# Mutations in a helical minibinder against an ImmA/IrrE family metallo-endopeptidase

The binder covered a patch of β-strands, with an adjoining helix and loops, on the ImmA/IrrE family metallo-endopeptidase of *Turicibacter sanguinis*. The strands presented aliphatic and aromatic side chains among polar ones, while the helix carried acidic residues beside a phenylalanine. All structures and outcomes described here were predicted by a model, and none was measured experimentally.

Target sequence: MREYVNKVVKKYKTSDPFELADILNINVVFFPLGDCNGYSTTISREKYICINSTLPKHQIQLTLAHEIGHILLHKHFNTPYIKAHTKLLINKLEIEANTFAIHLLITDEELKEYSGYTLHQLAMIFGYPEEFIELRLK

Starting binder, 86 residues: QETEEEEEERRAREIEYEIAIAKQLIKMLIENIKDVLRSSSDDEEDREVRRRLLRAFTRAVISLRKFLVEVESDPEVRELLRKYRQ

Backbone model:
Amino acid sequence: MREYVNKVVKKYKTSDPFELADILNINVVFFPLGDCNGYSTTISREKYICINSTLPKHQIQLTLAHEIGHILLHKHFNTPYIKAHTKLLINKLEIEANTFAIHLLITDEELKEYSGYTLHQLAMIFGYPEEFIELRLK
Amino acid sequence: QETEEEEEERRAREIEYEIAIAKQLIKMLIENIKDVLRSSSDDEEDREVRRRLLRAFTRAVISLRKFLVEVESDPEVRELLRKYRQ
């Protein structure tokens, strides 16, 4: 995953998920979604990511990067295909999207600046849950 | 195996669902535009971000409205939806 994300960042010359969405022609929409962080849909072959407008900024960025991850990595696993498959496959795809998102949002260069910091300290500094920081360090 | 009638009905329902979602997305995007226009900033960087967001939201509204116009003006689609409309 790290190598793939590095190629994406180099190709599009950005690690900002909003800039990446714009370059990829992905429409971003904000709306109160209750307990849902976000979702994606396709209308007339155009892609839309709806993000819960009640989320804090770091969670908005994480959710957007996660949905972009699905669009880039899971092209051949469209919505009807995913519905027809087991929970185990769905969990794998979610882990891959999360892994993509955290590698996009925390670059190798940024991570090197905090050598010697604990997992808890990194989570506080970057503003992501420890589970996502753990996923980034694997 | 699905019949031609069953396939036609499924396609009609999918189009009706897309129309409903497109209308809902337009409503959401208009609220997003209003929210950006209500916010103010003296920082040029923030104003540039705001201009970029407004352009992106507006393009999405135009794309969704174009889809709705094309669907509503297509005689084959209109007949298909009329046949299976509740």
């Amino acid at each position: 995953m790290r190598e793939y994300v590095n190629k994406v960042v180099k190709k599009y010359k950005t690690s900002d998920p909003f800039e990446l969405a714009d370059i990829l022609n992905i429409n971003v929409v904000f709306f109160p979604l209750g307990d849902c962080n976000g979702y994606s849909t396709t209308i007339s072959r155009e892609k839309y990511i709806c993000i819960n407008s009640t989320l804090p900024k770091h969670q908005i960025q994480l959710t957007l990067a996660h949905e972009i991850g699905h669009i880039l990595l899971h092209k051949h696993f469209n919505t009807p295909y995913i519905k027809a498959h087991t929970k185990l496959l769905i969990n794998k795809l979610e882990i891959e999207a999360n892994t993509f998102a955290i590698h996009l949002l925390i670059t190798d260069e940024e991570l090197k600046e905090y050598s010697g910091y604990t997992l808890h300290q990194l989570a506080m500094i970057f503003g992501y849950p420890e589970e996502f920081i753990e996923l980034r360090l694997k | 195996q699905e019949t031609e009638e069953e396939e036609e009905e499924r396609r009609a329902r999918e189009i009706e669902y897309e129309i409903a979602i497109a209308k809902q997305l337009i409503k959401m995007l208009i609220e997003n535009i209003k929210d950006v226009l209500r916010s103010s900033s003296d920082d040029e960087e923030d104003r540039e971000v705001r201009r970029r967001l407004l352009r992106a939201f507006t393009r999405a509204v135009i794309s969704l409205r174009k889809f709705l116009v094309e669907v509503e003006s297509d005689p084959e689609v209109r007949e298909l939806l009329r046949k299976y409309r509740q």

Each candidate was made from the best design so far, termed the baseline, and compared with it.

## I21Q/R47P/V49Q

With I21Q/R47P/V49Q, predicted binding was stronger, and this candidate became the baseline. On binder helix 1, Gln21 lay against target Ile43 as isoleucine had, and binder Ala22 joined it there. On helix 2, position 47 stayed clear of the target, while Gln49 newly grazed target Phe18. The gain could not be assigned to any one mutation.

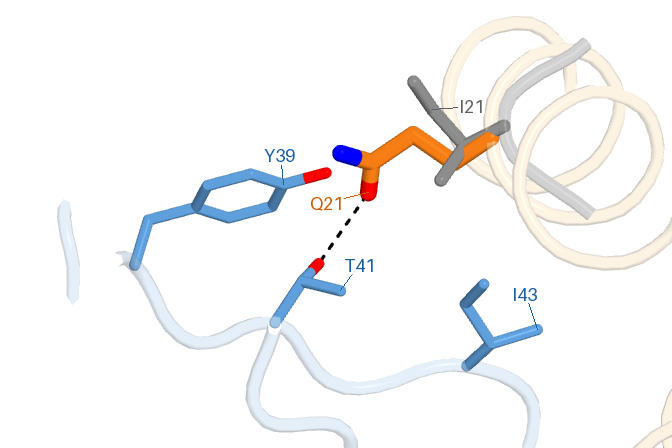
I21Q is shown with the old side chain gray, the new one orange, and target Tyr39, Thr41 and Ile43 blue. Dashes in these pictures mark polar contacts in a single prediction; the description keeps to bonds found in a majority of the models.

## R52Q/R59S

R52Q/R59S scored far below the baseline. On binder helix 2, Arg59 had formed a salt bridge with target Asp22, which binder Arg52 also brushed. The candidate could not be placed reliably, plausibly because it had lost positive charge opposite the acidic helix.

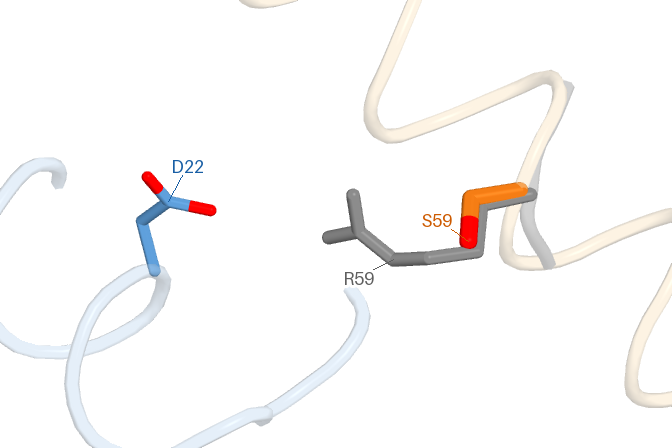
R59S is laid onto the earlier pose beside target Asp22.

## Q21D/F57Y/S63I

Computed binding went down with Q21D/F57Y/S63I. Binder Asp21 added a hydrogen bond to target Thr41, and binder Ile63 rested against target Glu46. Binder Tyr57 hydrogen-bonded to the backbone of target Val28 but gave up phenylalanine's packing with target Phe30, and binder Ala60 left target Asn27. The new polar contacts may not have repaid the lost packing.

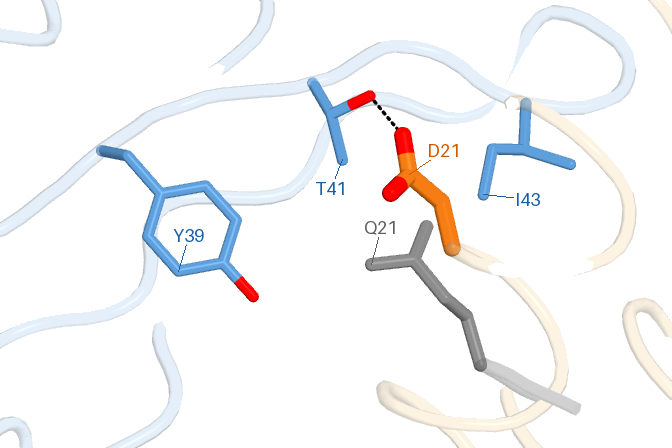
Q21D appears with target Tyr39, Thr41 and Ile43.

## A22M/N32G

The A22M/N32G candidate was far less likely to bind, by the model. On binder helix 1, Ala22 had touched target Ile43, and binder Asn32 had both packed against target Phe30 and hydrogen-bonded to its backbone. No dependable complex emerged. Glycine removes that side-chain bond and favors helices poorly, although methionine's bulk could also have interfered.

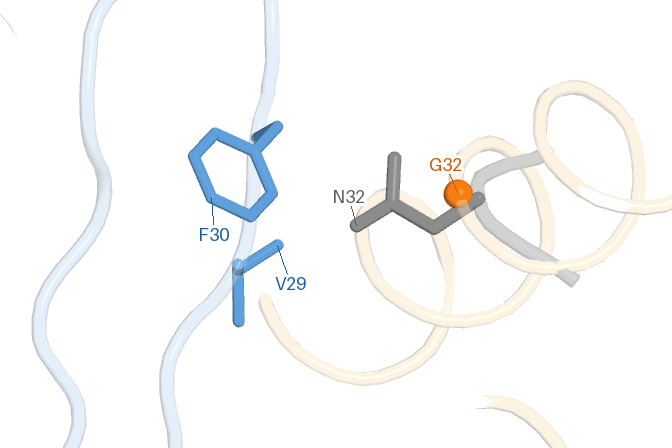
N32G is superimposed on the earlier pose near target Val29 and Phe30.

## S63G

S63G was predicted to be harmless, scoring about level with the baseline, which was retained. Ser63, on binder helix 2, had only skimmed target Glu46 and Tyr48, and glycine made no lasting contact. The hydroxyl therefore seemed to contribute little.

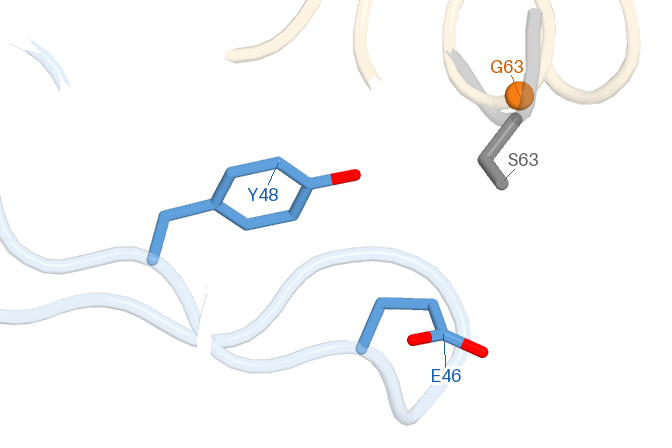
S63G is shown beside target Glu46 and Tyr48.

## R52K

Predicted binding was weaker with R52K. Binder Arg52 had lightly touched target Asp22, whereas lysine held no steady contact. Since the charge was conserved, arginine's reach or its broad guanidinium group probably mattered.

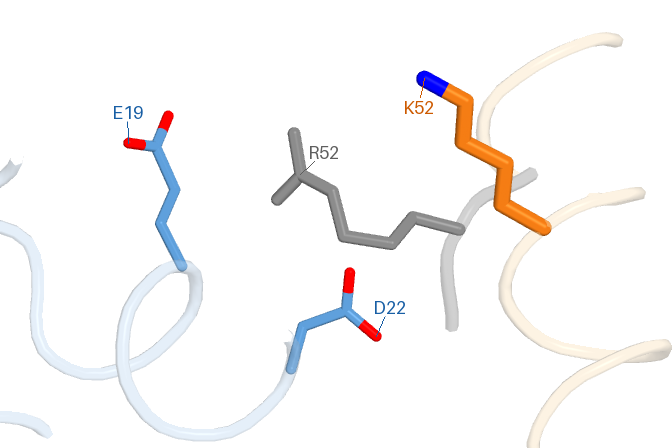
R52K appears with target Glu19 and Asp22.

## E18H/F57M

E18H/F57M sent computed binding sharply down. Glu18, on binder helix 1, had grazed target Thr42, Ile43 and Ser44, and binder Phe57 had packed against target Phe30. The candidate's placement was uncertain. Loss of the aromatic pairing would fit both replacements of Phe57, but neither was tested alone.

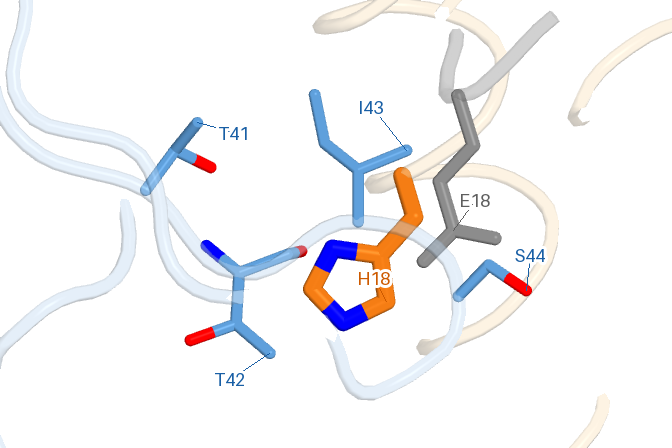
E18H is shown with target Thr41, Thr42, Ile43 and Ser44.

## E18N/A22S/L53I

The combination E18N/A22S/L53I was predicted to be very harmful. Besides altering binder Glu18, it changed binder Ala22, which had lain against target Ile43, and binder Leu53, which had brushed target Phe18. No convincing arrangement was found. These modest contacts did not readily explain so large a loss, though each replacement is less favorable in a helix.

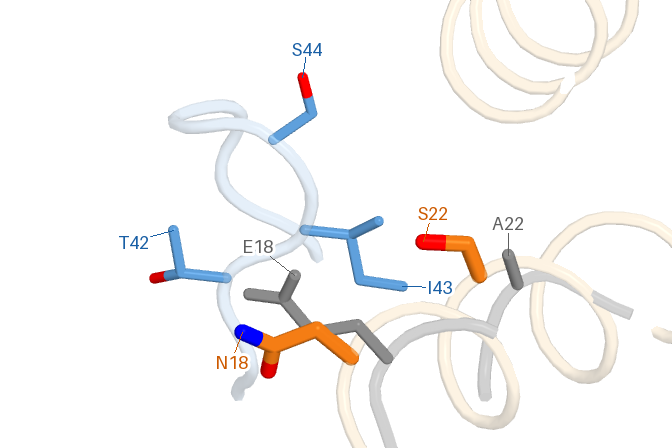
E18N and A22S are laid onto the earlier pose by target Thr42, Ile43 and Ser44.

## R52N/A60S/F67E

For R52N/A60S/F67E, predicted binding was far weaker. Along binder helix 2, Arg52 had grazed target Asp22, Ala60 had met target Asn27, and Phe67 had covered target Ile43 and Ser44. The model could not settle on a complex. A carboxylate would suit the hydrophobic Ile43 poorly, but any of the mutations might have contributed.

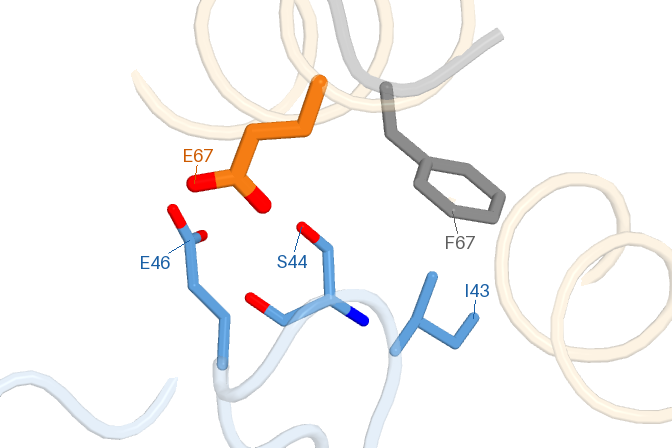
F67E is overlaid on the earlier pose with target Ile43, Ser44 and Glu46.

## S63D

S63D scored far below the baseline. The light contacts of binder Ser63 with target Glu46 and Tyr48 gave way to an uncertain placement. Because glycine had been tolerated, repulsion from Glu46 was a likelier cause than loss of the serine.

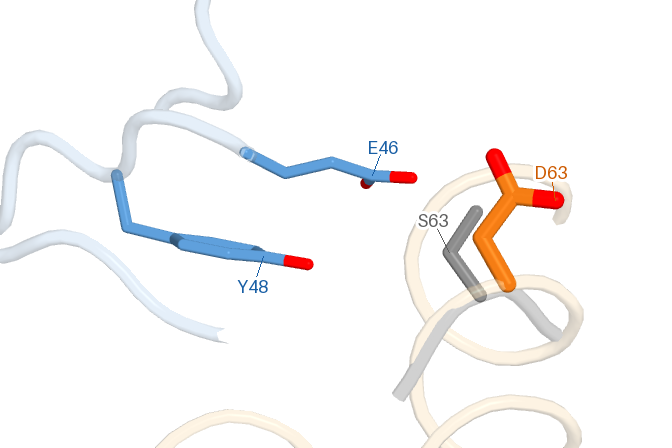
S63D is placed on the earlier pose beside target Glu46 and Tyr48.

## A56N

Computed binding went up with A56N, which was carried forward. On binder helix 2, Ala56 had scarcely reached target Asn27, whereas asparagine hydrogen-bonded to target Asp22. Binder Leu25, Arg52 and Leu53 gained packing against target Phe31, Asp22 and Phe18, respectively, while binder Ala22 and Met28 lost theirs with target Ile43 and Val29. The longer, polar side chain apparently helped seat the binder against the target's helix.

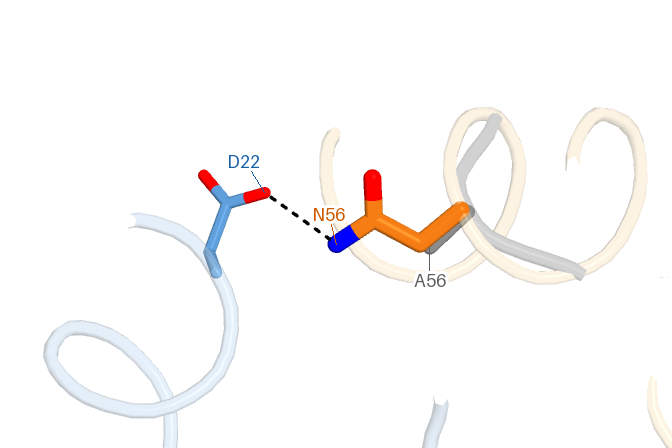
A56N is shown with target Asp22.

## R55Y

R55Y made the binder less likely to bind, by the model. Arg55, on binder helix 2, had formed a salt bridge with target Asp22, and the uncharged tyrosine found no stable partner. Binder Glu18 and Leu25 also lost packing with target Ile43 and Phe31. Charge pairing again appeared valuable here.

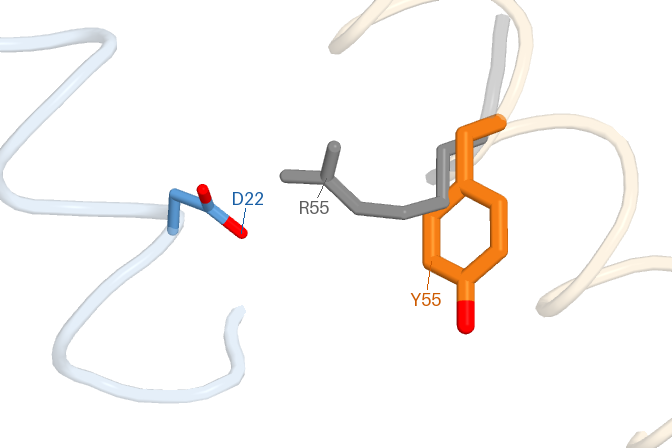
R55Y appears beside target Asp22.

## P47E/S63L

Predicted binding was much weaker after P47E/S63L. Binder position 47 remained out of contact, Leu63 pressed against target Glu46, which serine had only brushed, and binder Leu25 lost target Phe31. A hydrophobic group beside a carboxylate may have been costly, but a structural effect of removing the proline could not be excluded.

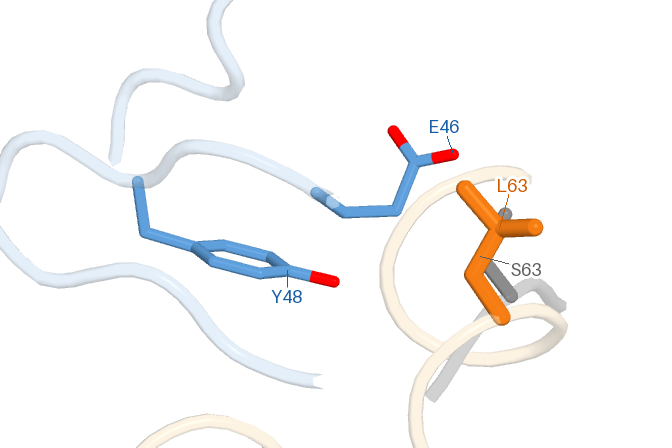
S63L is shown with target Glu46 and Tyr48.

## A60L

A60L was predicted to be strongly harmful. Binder Ala60 had fitted against target Asn27, and with leucine no reliable complex was obtained. The space probably accommodated a methyl group but not a large, branched side chain.

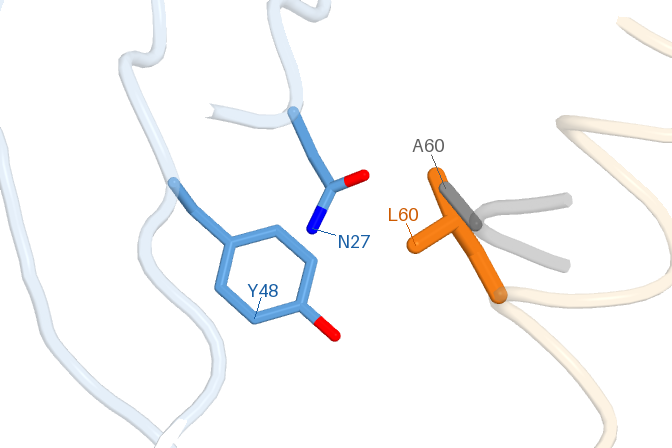
A60L appears with target Asn27 and Tyr48.

## L64N

With L64N, computed binding fell steeply. Leu64, on binder helix 2, had packed against target Ile43 and Tyr48. Asparagine instead hydrogen-bonded to Tyr48, and the binder shifted, its Leu25 leaving target Val29 and Phe31 for Ile43. This suggested that the leucine's hydrophobic packing had held the binder in register.

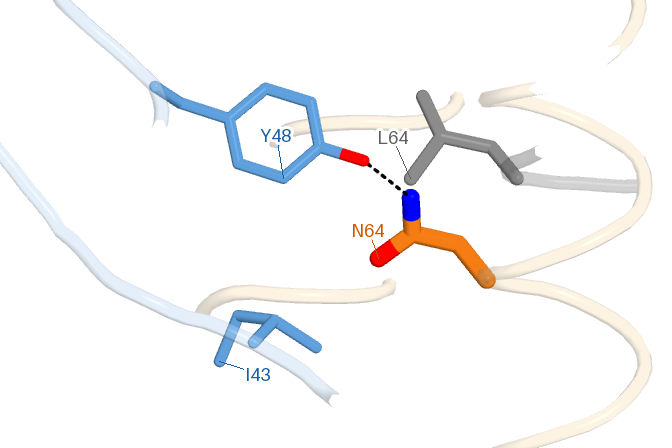
L64N is shown beside target Ile43 and Tyr48.

## Q21Y

The Q21Y candidate scored far below the baseline. Binder Gln21 had been in glancing contact with target Tyr39, Thr41 and Ile43, and the mutant could not be positioned with confidence. A rigid aromatic ring may have been too bulky there.

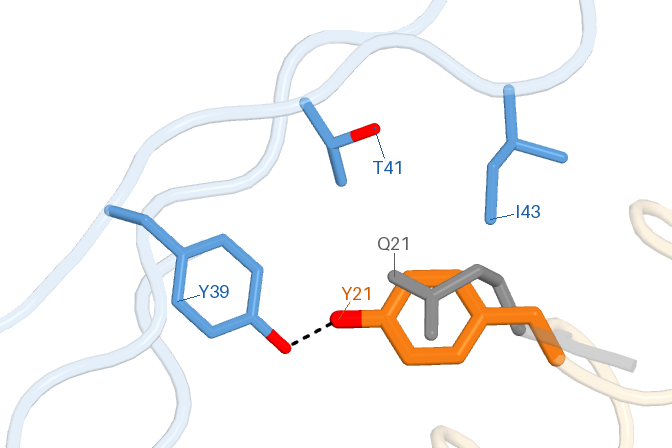
Q21Y appears with target Tyr39, Thr41 and Ile43.

## M28H/D42A

M28H/D42A was predicted to be helpful and was kept. On binder helix 1, His28 packed against target Phe31, as methionine had, while binder loop position 42 made no steady contact before or after. Ring-to-ring packing or the removal of a negative charge might have helped, but the contacts did not settle the cause.

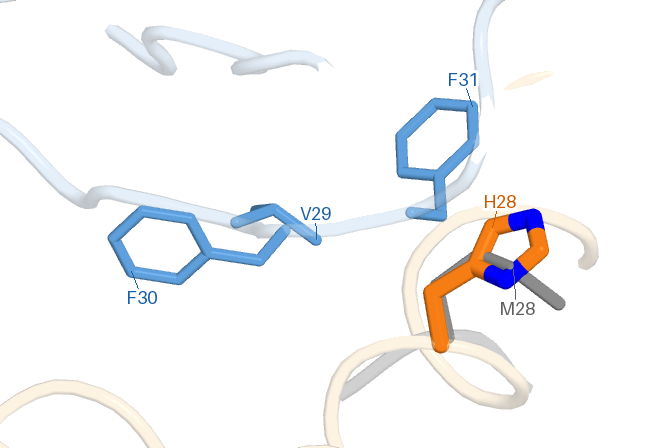
M28H is shown with target Val29, Phe30 and Phe31.

## I21Q/M28H/D42A/R47P/V49Q/A56N

The best design carried these six mutations and scored far above the starting binder, with a confidently predicted interface.

Final sequence: QETEEEEEERRAREIEYEIAQAKQLIKHLIENIKDVLRSSSADEEDPEQRRRLLRNFTRAVISLRKFLVEVESDPEVRELLRKYRQ

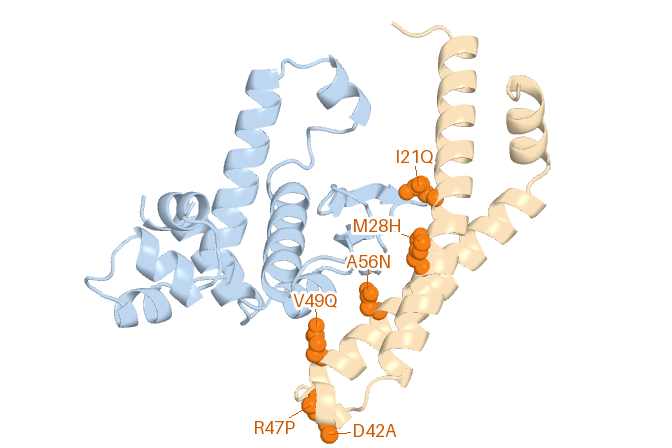
The final complex is shown with the target pale blue, the binder pale orange, and side chains that differ from the start as orange spheres.

Over the target's strands, the predictions favored hydrophobic side chains. Binder Leu25 lay against target Val29, Phe31, Tyr48 and Cys50, and binder Leu29 against target Val29. Binder Leu64 and Phe67 shared target Ile43, while the rings of binder His28 and Phe57 met target Phe31 and Phe30. Amides supplied hydrogen bonds: binder Gln21 reached target Tyr39, binder Asn32 the backbone of target Phe30, and binder Asn56, in this final model, the backbone of target Val28.

Around the acidic helix, the predictions favored arginine. Binder Arg52 and Arg55 formed salt bridges with target Asp22, and binder Arg59 now hydrogen-bonded to target Asn25 and Asn27. Nearby, binder Gln49 and Leu53 covered target Phe18. Small residues were preferred at binder position 60 and at position 63, where serine ended up hydrogen-bonded to target Glu46.

The predictions disfavored bulk at binder positions 21 and 60, negative charge at 63, replacement of Arg52 or Arg55, and trading the hydrophobic packing of Leu64 for a hydrogen bond.